Client: The target is a bacterial polymerase nucleotidyl transferase domain-containing protein: MYSDTDFQNIKDIIIKHIPTASSVILFGSYANGTAHEKSDLDILILLDKELEWKERHNVLNRIYRESGQIGYHIDFLLKTKNNFENDRVLPTLSRVVAREGRVLWTRN

The starting binder is: DEDEKLKKQLAKKINRKIKKLAKKIRSEESKKKLAELKEEFKKSDGEEYPAILQGLQDLEDVSRYLDQ

Here is the predicted structure of the unmutated complex.
């Protein structure tokens, strides 16, 4: 199972490759205490503004590549802060993340 | 090598998400979006797998409560 050290390593990978990231949020089974040995990590990355398609593709490739090389099984979700705030007012996954998510990092 | 290992891992995640969403989604709009992502997956040589997986996760987000 993944630990707080793993969460920090993952956060470091993200901010290294996505300098415009504003927050990194753990959600899903590790955030609500139902994780088991086969559980993937669920990570939401909030952006200040939308990335252009090519840049979005490149940053996703980089973070999946680096985390996969270490052996981490992660599902990354990218959203702008604005889209997250809009989505969370409806009964969506974003609302669940807003209620149960664990903020690992926020840019100052 | 490392790239092919990652592509295989992501393909498994994509197939799992497609299967899960096919059982859950009901609206014609969601079915159309799923079909588009399936076609992108079929055409892709692996370079777009992270973006395809992101699209499936977005669809899962939107469909979780509104399509049920």
């Amino acid at each position: 199972m993944y630990s707080d050290t793993d969460f920090q390593n993952i956060k470091d990978i993200i901010i290294k490759h996505i300098p415009t990231a504003s927050s990194v949020i753990l959600f899903g089974s590790y955030a609500n205490g139902t994780a088991h040995e086969k559980s993937d990590l669920d990570i939401l990355i909030l952006l200040d503004k939308e990335l252009e398609w090519k840049e979005r593709h490149n940053v996703l490739n980089r973070i999946y590549r680096e985390s996969g090389q270490i052996g981490y099984h992660i599902d990354f979700l990218l959203k702008t802060k604005n889209n997250f705030e809009n989505d969370r007012v409806l009964p969506t996954l974003s609302r669940v993340v807003a209620r149960e998510g664990r903020v690992l990092w926020t840019r100052n | 090598d490392e790239d092919e290992k990652l592509k295989k891992q992501l393909a498994k995640k994509i197939n799992r998400k497609i299967k899960k969403l096919a059982k859950k989604i009901r609206s014609e709009e969601s079915k159309k979006k799923l079909a588009e992502l399936k076609e992108e997956f079929k055409k892709s040589d692996g370079e777009e797998y992270p973006a395809i997986l992101q699209g499936l996760q977005d669809l899962e987000d939107v469909s979780r409560y509104l399509d049920q």

Consultant: All structures and effects here come from computation, not from experiment.

Client: Binder D3, in helix 1, forms a salt bridge with target R65. What does D3Y do?

Consultant: It is predicted to impair binding, so D3 stays. The mutant cannot be placed reliably on the target, but losing the charge pair is a plausible cause.

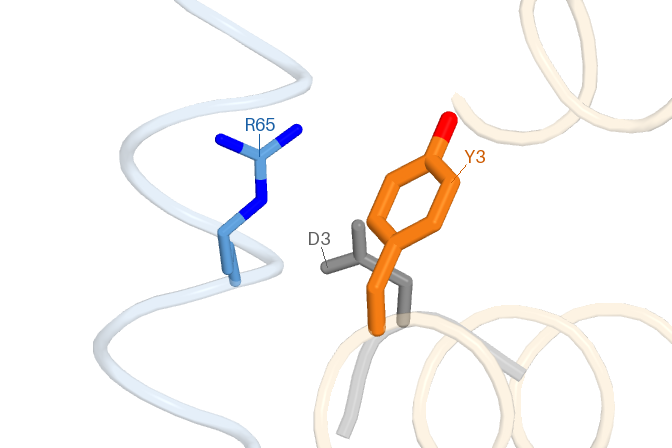
D3Y beside target R65, with the old side chain in gray, the new one in orange and the target in blue. The close-ups each come from a single predicted structure, whose polar contacts are dashed; the text follows the consensus of the predictions, so the two can differ.

Client: What about E47I with Q57M? Binder loop residue E47 has a backbone hydrogen bond with target H57, and Q57, in helix 3, bonds to the backbone of target F76.

Consultant: Predicted binding hardly changes, so neither is kept. I47 only grazes target H57 and N61, while M57 lies against target D75, F76 and L77. New packing may offset the lost hydrogen bonds.

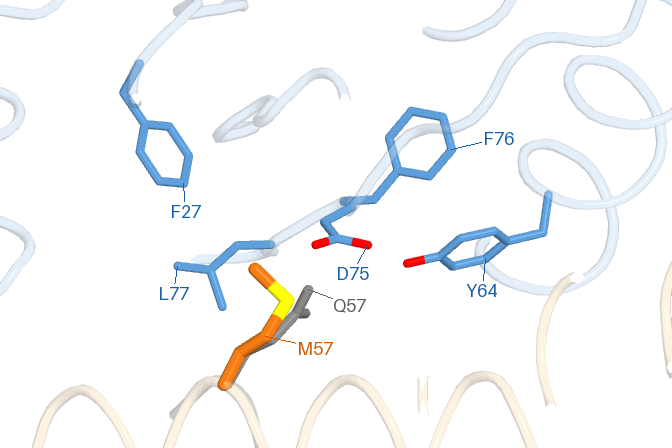
Q57M with target F27, Y64, D75, F76 and L77.

Client: And A51L with L53F, both in helix 3? A51 just brushes target L60, and L53 rests on target Y64.

Consultant: This mutant is more likely to bind, by the model, and becomes the parent sequence. L51 reaches target W53, R56 and H57, and F53 sits against target D75. The larger side chains probably fill spare room, though their contributions cannot be separated here.

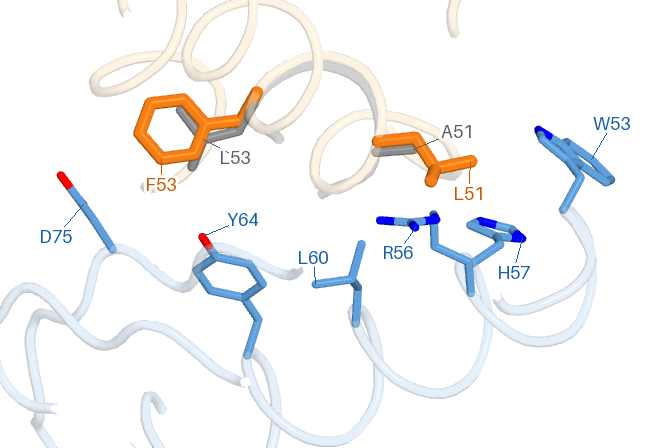
A51L and L53F with target W53, R56, H57, L60, Y64 and D75.

Client: How about L6V with D61E? L6, in helix 1, contacts target Y64 and R65. D61, in helix 3, pairs with target K79, touches L93 and bonds to its backbone, but lies near the like-charged D87.

Consultant: Predicted binding is about the same, and the parent sequence stands. V6 keeps its neighbours and adds target G68. E61 adds hydrogen bonds to target T92 and S94 while retaining both the salt bridge and the nearby like charge, so either acid seems workable.

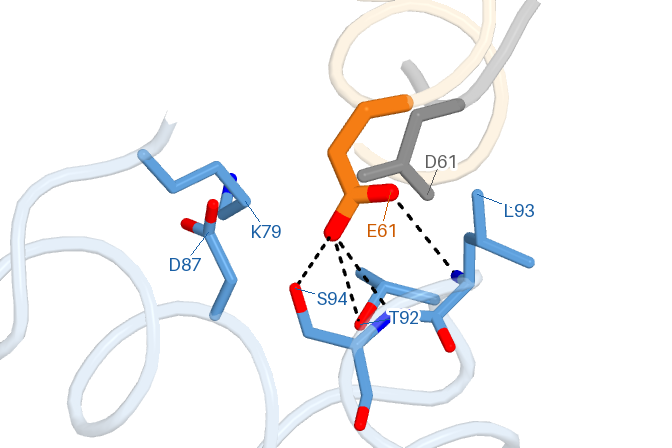
D61E with target K79, D87, T92, L93 and S94.

Client: Then L6F alone, at that same contact with target Y64 and R65?

Consultant: It is predicted to improve binding and joins the parent sequence. F6 touches the same residues, and binder E47 gains a salt bridge with target R65. An aromatic ring probably offers tyrosine and arginine a broader face than leucine does.

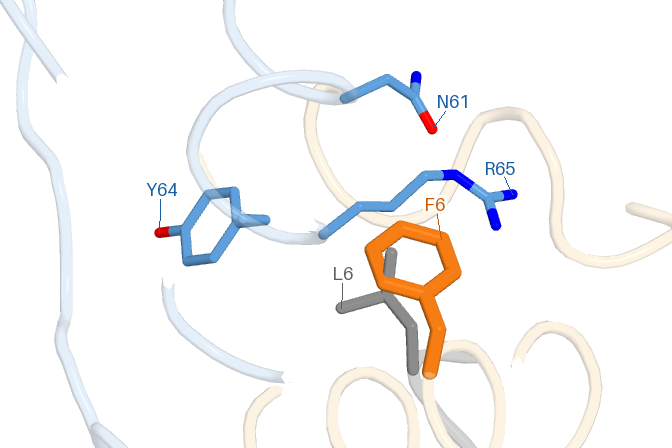
L6F with target N61, Y64 and R65.

Client: Binder Y65, near the end of helix 3, now only skims target P91. What does Y65I do?

Consultant: By the model, the mutant is less likely to bind, so it is dropped. I65 meets target L90 and T92, but binder Q54 trades target R56 for L77 and L78, and P50 leaves target N61. A beta-branched residue may suit this helix less well.

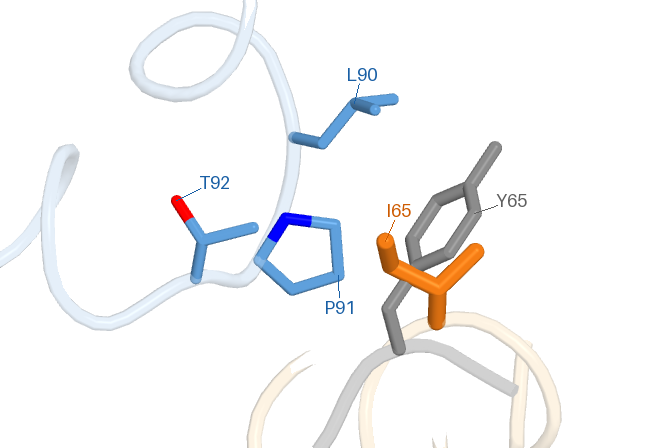
Y65I with target L90, P91 and T92.

Client: Binder P50, early in helix 3, nestles against target L60, N61 and Y64. What about P50F?

Consultant: That is predicted to impair binding severely, and P50 stays. No dependable bound arrangement emerges. The phenyl ring is probably too bulky for this spot.

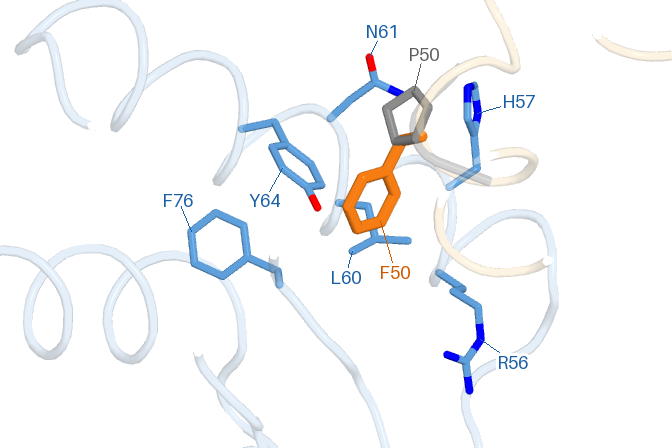
P50F laid onto the parent's pose, with target R56, H57, L60, N61, Y64 and F76.

Client: And D61I, where the aspartate pairs with target K79 and bonds to the L93 backbone?

Consultant: The model makes this mutant far less likely to bind, so it is discarded. I61 contacts target T92, L93 and V96, but both polar links vanish, as does binder E47's salt bridge. Hydrophobic contact apparently cannot replace the carboxylate.

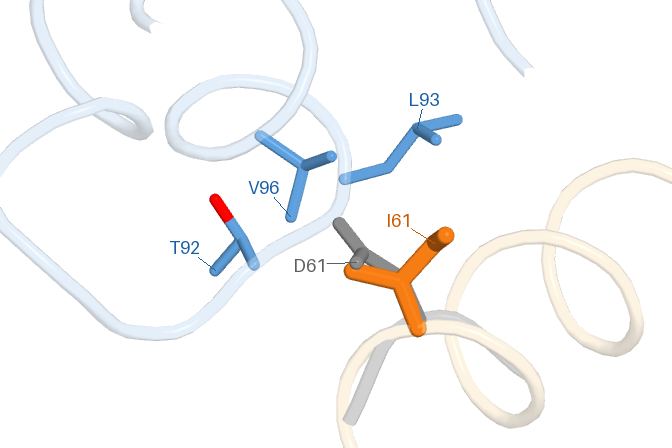
D61I with target T92, L93 and V96, the old binder laid onto the new pose.

Client: Back to binder Y65 and its light touch on target P91: what about Y65M?

Consultant: It is predicted to impair binding greatly and is not kept. M65 lies on target T92, while binder Q57 loses its bond to target F76 and binder R64 leaves target L93. A flexible chain may seat the helix less well than a ring.

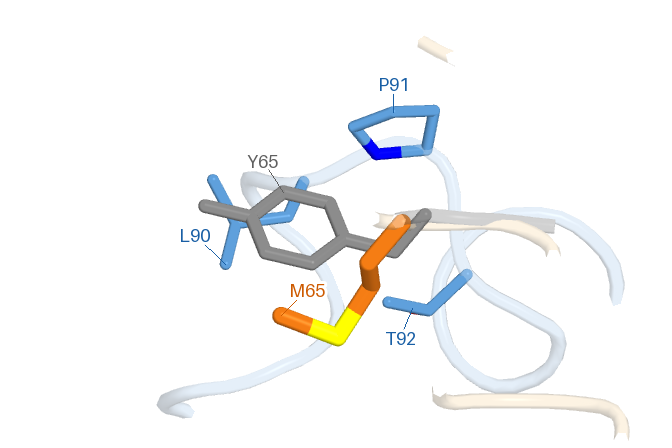
Y65M with target L90, P91 and T92.

Client: And Y65W, at that same spot by target P91?

Consultant: Predicted binding is essentially unchanged, so tyrosine remains. W65 rests on target P91. Since tryptophan is tolerated, unlike isoleucine and methionine, the position appears to prefer an aromatic residue, though tyrosine's sparse contacts don't explain why.

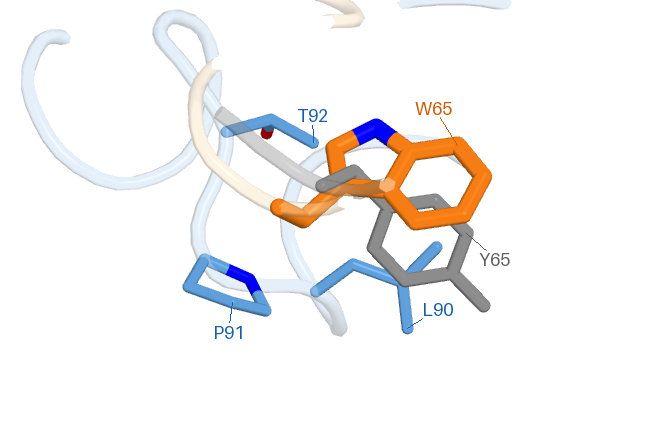
Y65W with target L90, P91 and T92.

Client: Binder F53 sits against target D75. What happens with F53H?

Consultant: Binding becomes much less likely, by the model, and F53 stays. The mutant has no trustworthy placement. Although histidine might seem a natural partner for aspartate, the site probably needs the larger, more hydrophobic ring.

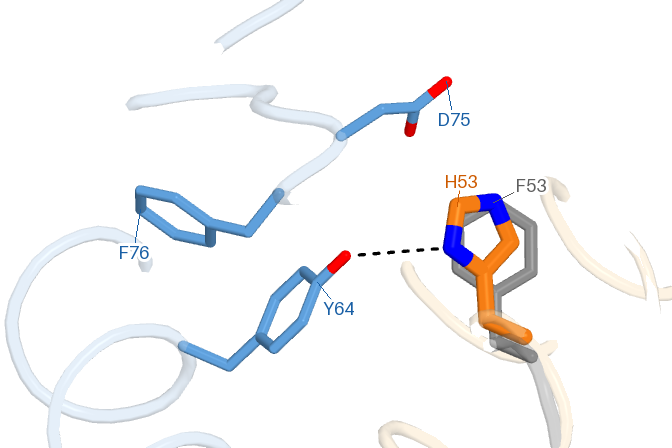
F53H with target Y64, D75 and F76.

Client: What about P50A, where proline meets target L60, N61 and Y64?

Consultant: It makes little predicted difference and is not adopted. A50 still touches target L60 and Y64. Taken with P50F, this suggests that small size matters more than proline itself.

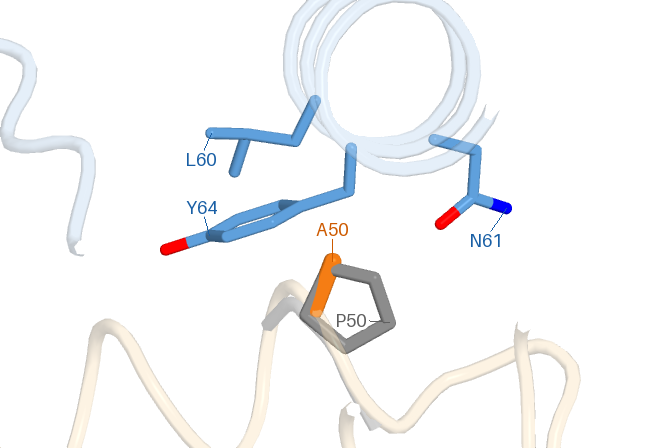
P50A with target L60, N61 and Y64.

Client: Binder loop residue E48 scarcely reaches target H57. What does E48D do?

Consultant: The substitution is predicted to improve binding and enters the parent sequence. D48 also scarcely reaches H57, though binder K13 now leans on target Y64. The local contacts don't explain the gain.

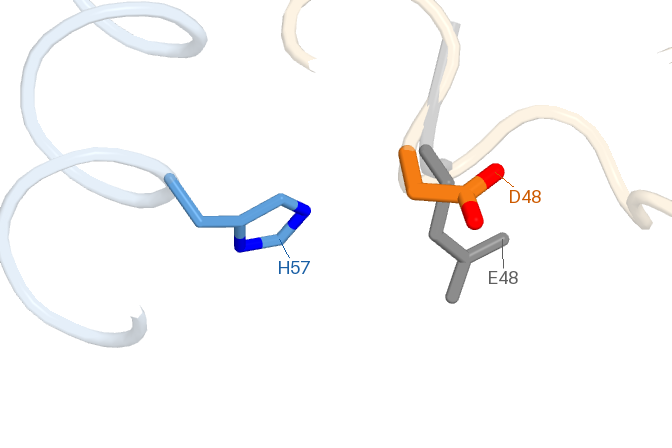
E48D with target H57.

Client: How about E2Q with F53L? E2, in helix 1, touches target Q69, and F53 touches target D75.

Consultant: Together they are predicted to impair binding sharply, so both are rejected. Q2 nearly loses Q69, and L53 returns to target Y64, which binder K13 leaves. Removing the phenyl ring is a likely cause, consistent with F53H, but E2Q may contribute.

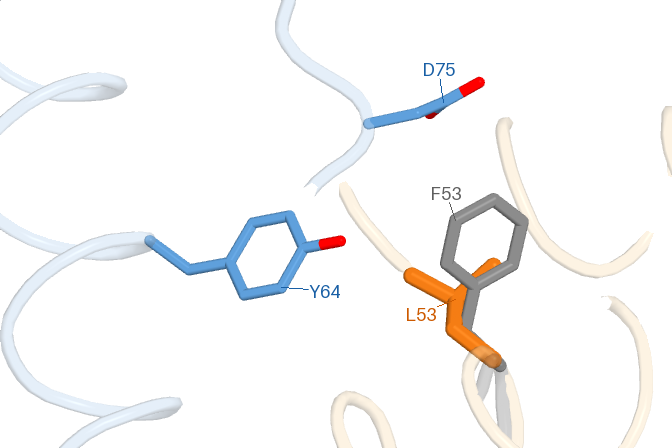
F53L with target Y64 and D75.

Client: Binder K7, in helix 1, has no lasting target contact. What about K7Y?

Consultant: This mutant is far less likely to bind, by the model, and K7 stays. Y7 grazes target R65, while binder E47 loses its salt bridge to that arginine, E2 leaves target Q69 and K13 leaves target Y64. The ring may disturb how helix 1 settles.

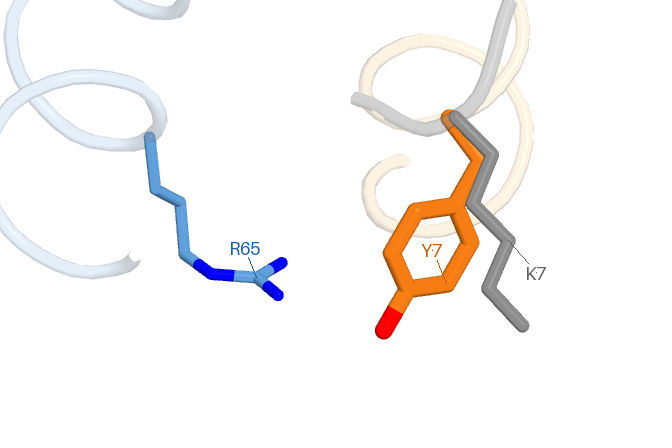
K7Y with target R65.

Client: Binder E47 has backbone hydrogen bonds with target H57 and N61, plus the R65 salt bridge. What does E47D do?

Consultant: Predicted binding holds level, so the parent sequence is unchanged. D47 keeps the backbone bonds but loses the salt bridge. That bridge may be dispensable, or offset by added packing from binder L51 and Y65.

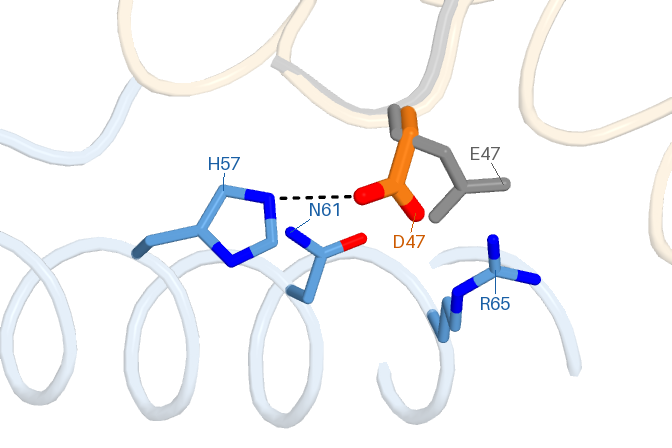
E47D with target H57, N61 and R65.

Client: And E47K with D61M? E47 has those same contacts, and D61 still engages target K79 and L93.

Consultant: The pair is predicted to impair binding heavily and is set aside. K47 keeps only the backbone bond with H57, and M61 merely lies against L93, so both salt bridges disappear. D61I suggests that losing the acid at 61 could suffice, though lysine near target R65 may add repulsion.

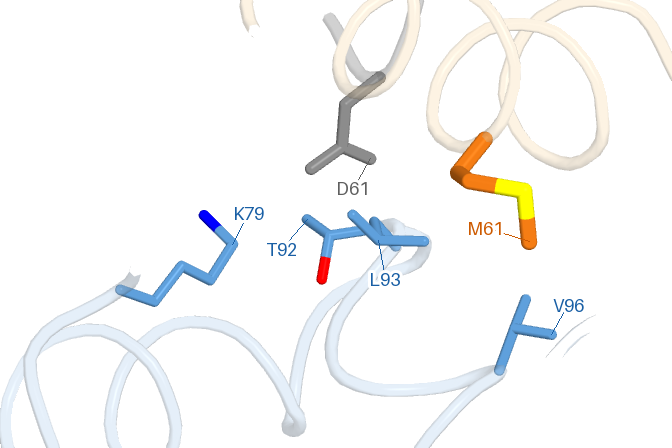
D61M with target K79, T92, L93 and V96.

Client: Which design comes out best overall?

Consultant: The one carrying L6F, E48D, A51L and L53F, which the model makes far more likely to bind than the starting binder: DEDEKFKKQLAKKINRKIKKLAKKIRSEESKKKLAELKEEFKKSDGEDYPLIFQGLQDLEDVSRYLDQ

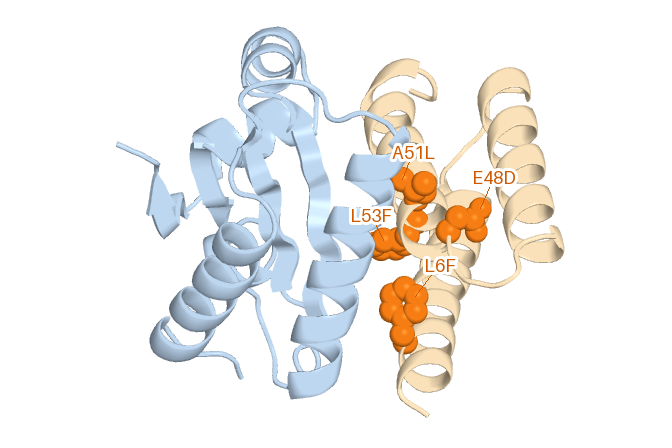
The whole final complex, with the target in pale blue, the binder in pale orange and the substituted side chains as orange spheres.

Client: So what does this target want from a binder?

Consultant: The predictions favor hydrophobic packing flanked by charge pairs. On the binder, that means phenylalanine at 6 against target Y64 and R65, phenylalanine at 53 against target D75, a small residue at 50 and an aromatic one at 65. Leucine at 51 fits against target R56 and H57, though its own effect is never isolated.

They also favor acids at 3 and 61, facing target R65 and K79, and aspartate at 48 for unclear reasons. Binder K13 and R16 pair with target D40, and K13 also with D75, but neither is varied. Position 47 appears more tolerant.

By the model, the things to avoid are bulk at 50, hydrophobic replacements at 61, histidine or probably leucine at 53, isoleucine or methionine at 65, and tyrosine at 3 or 7.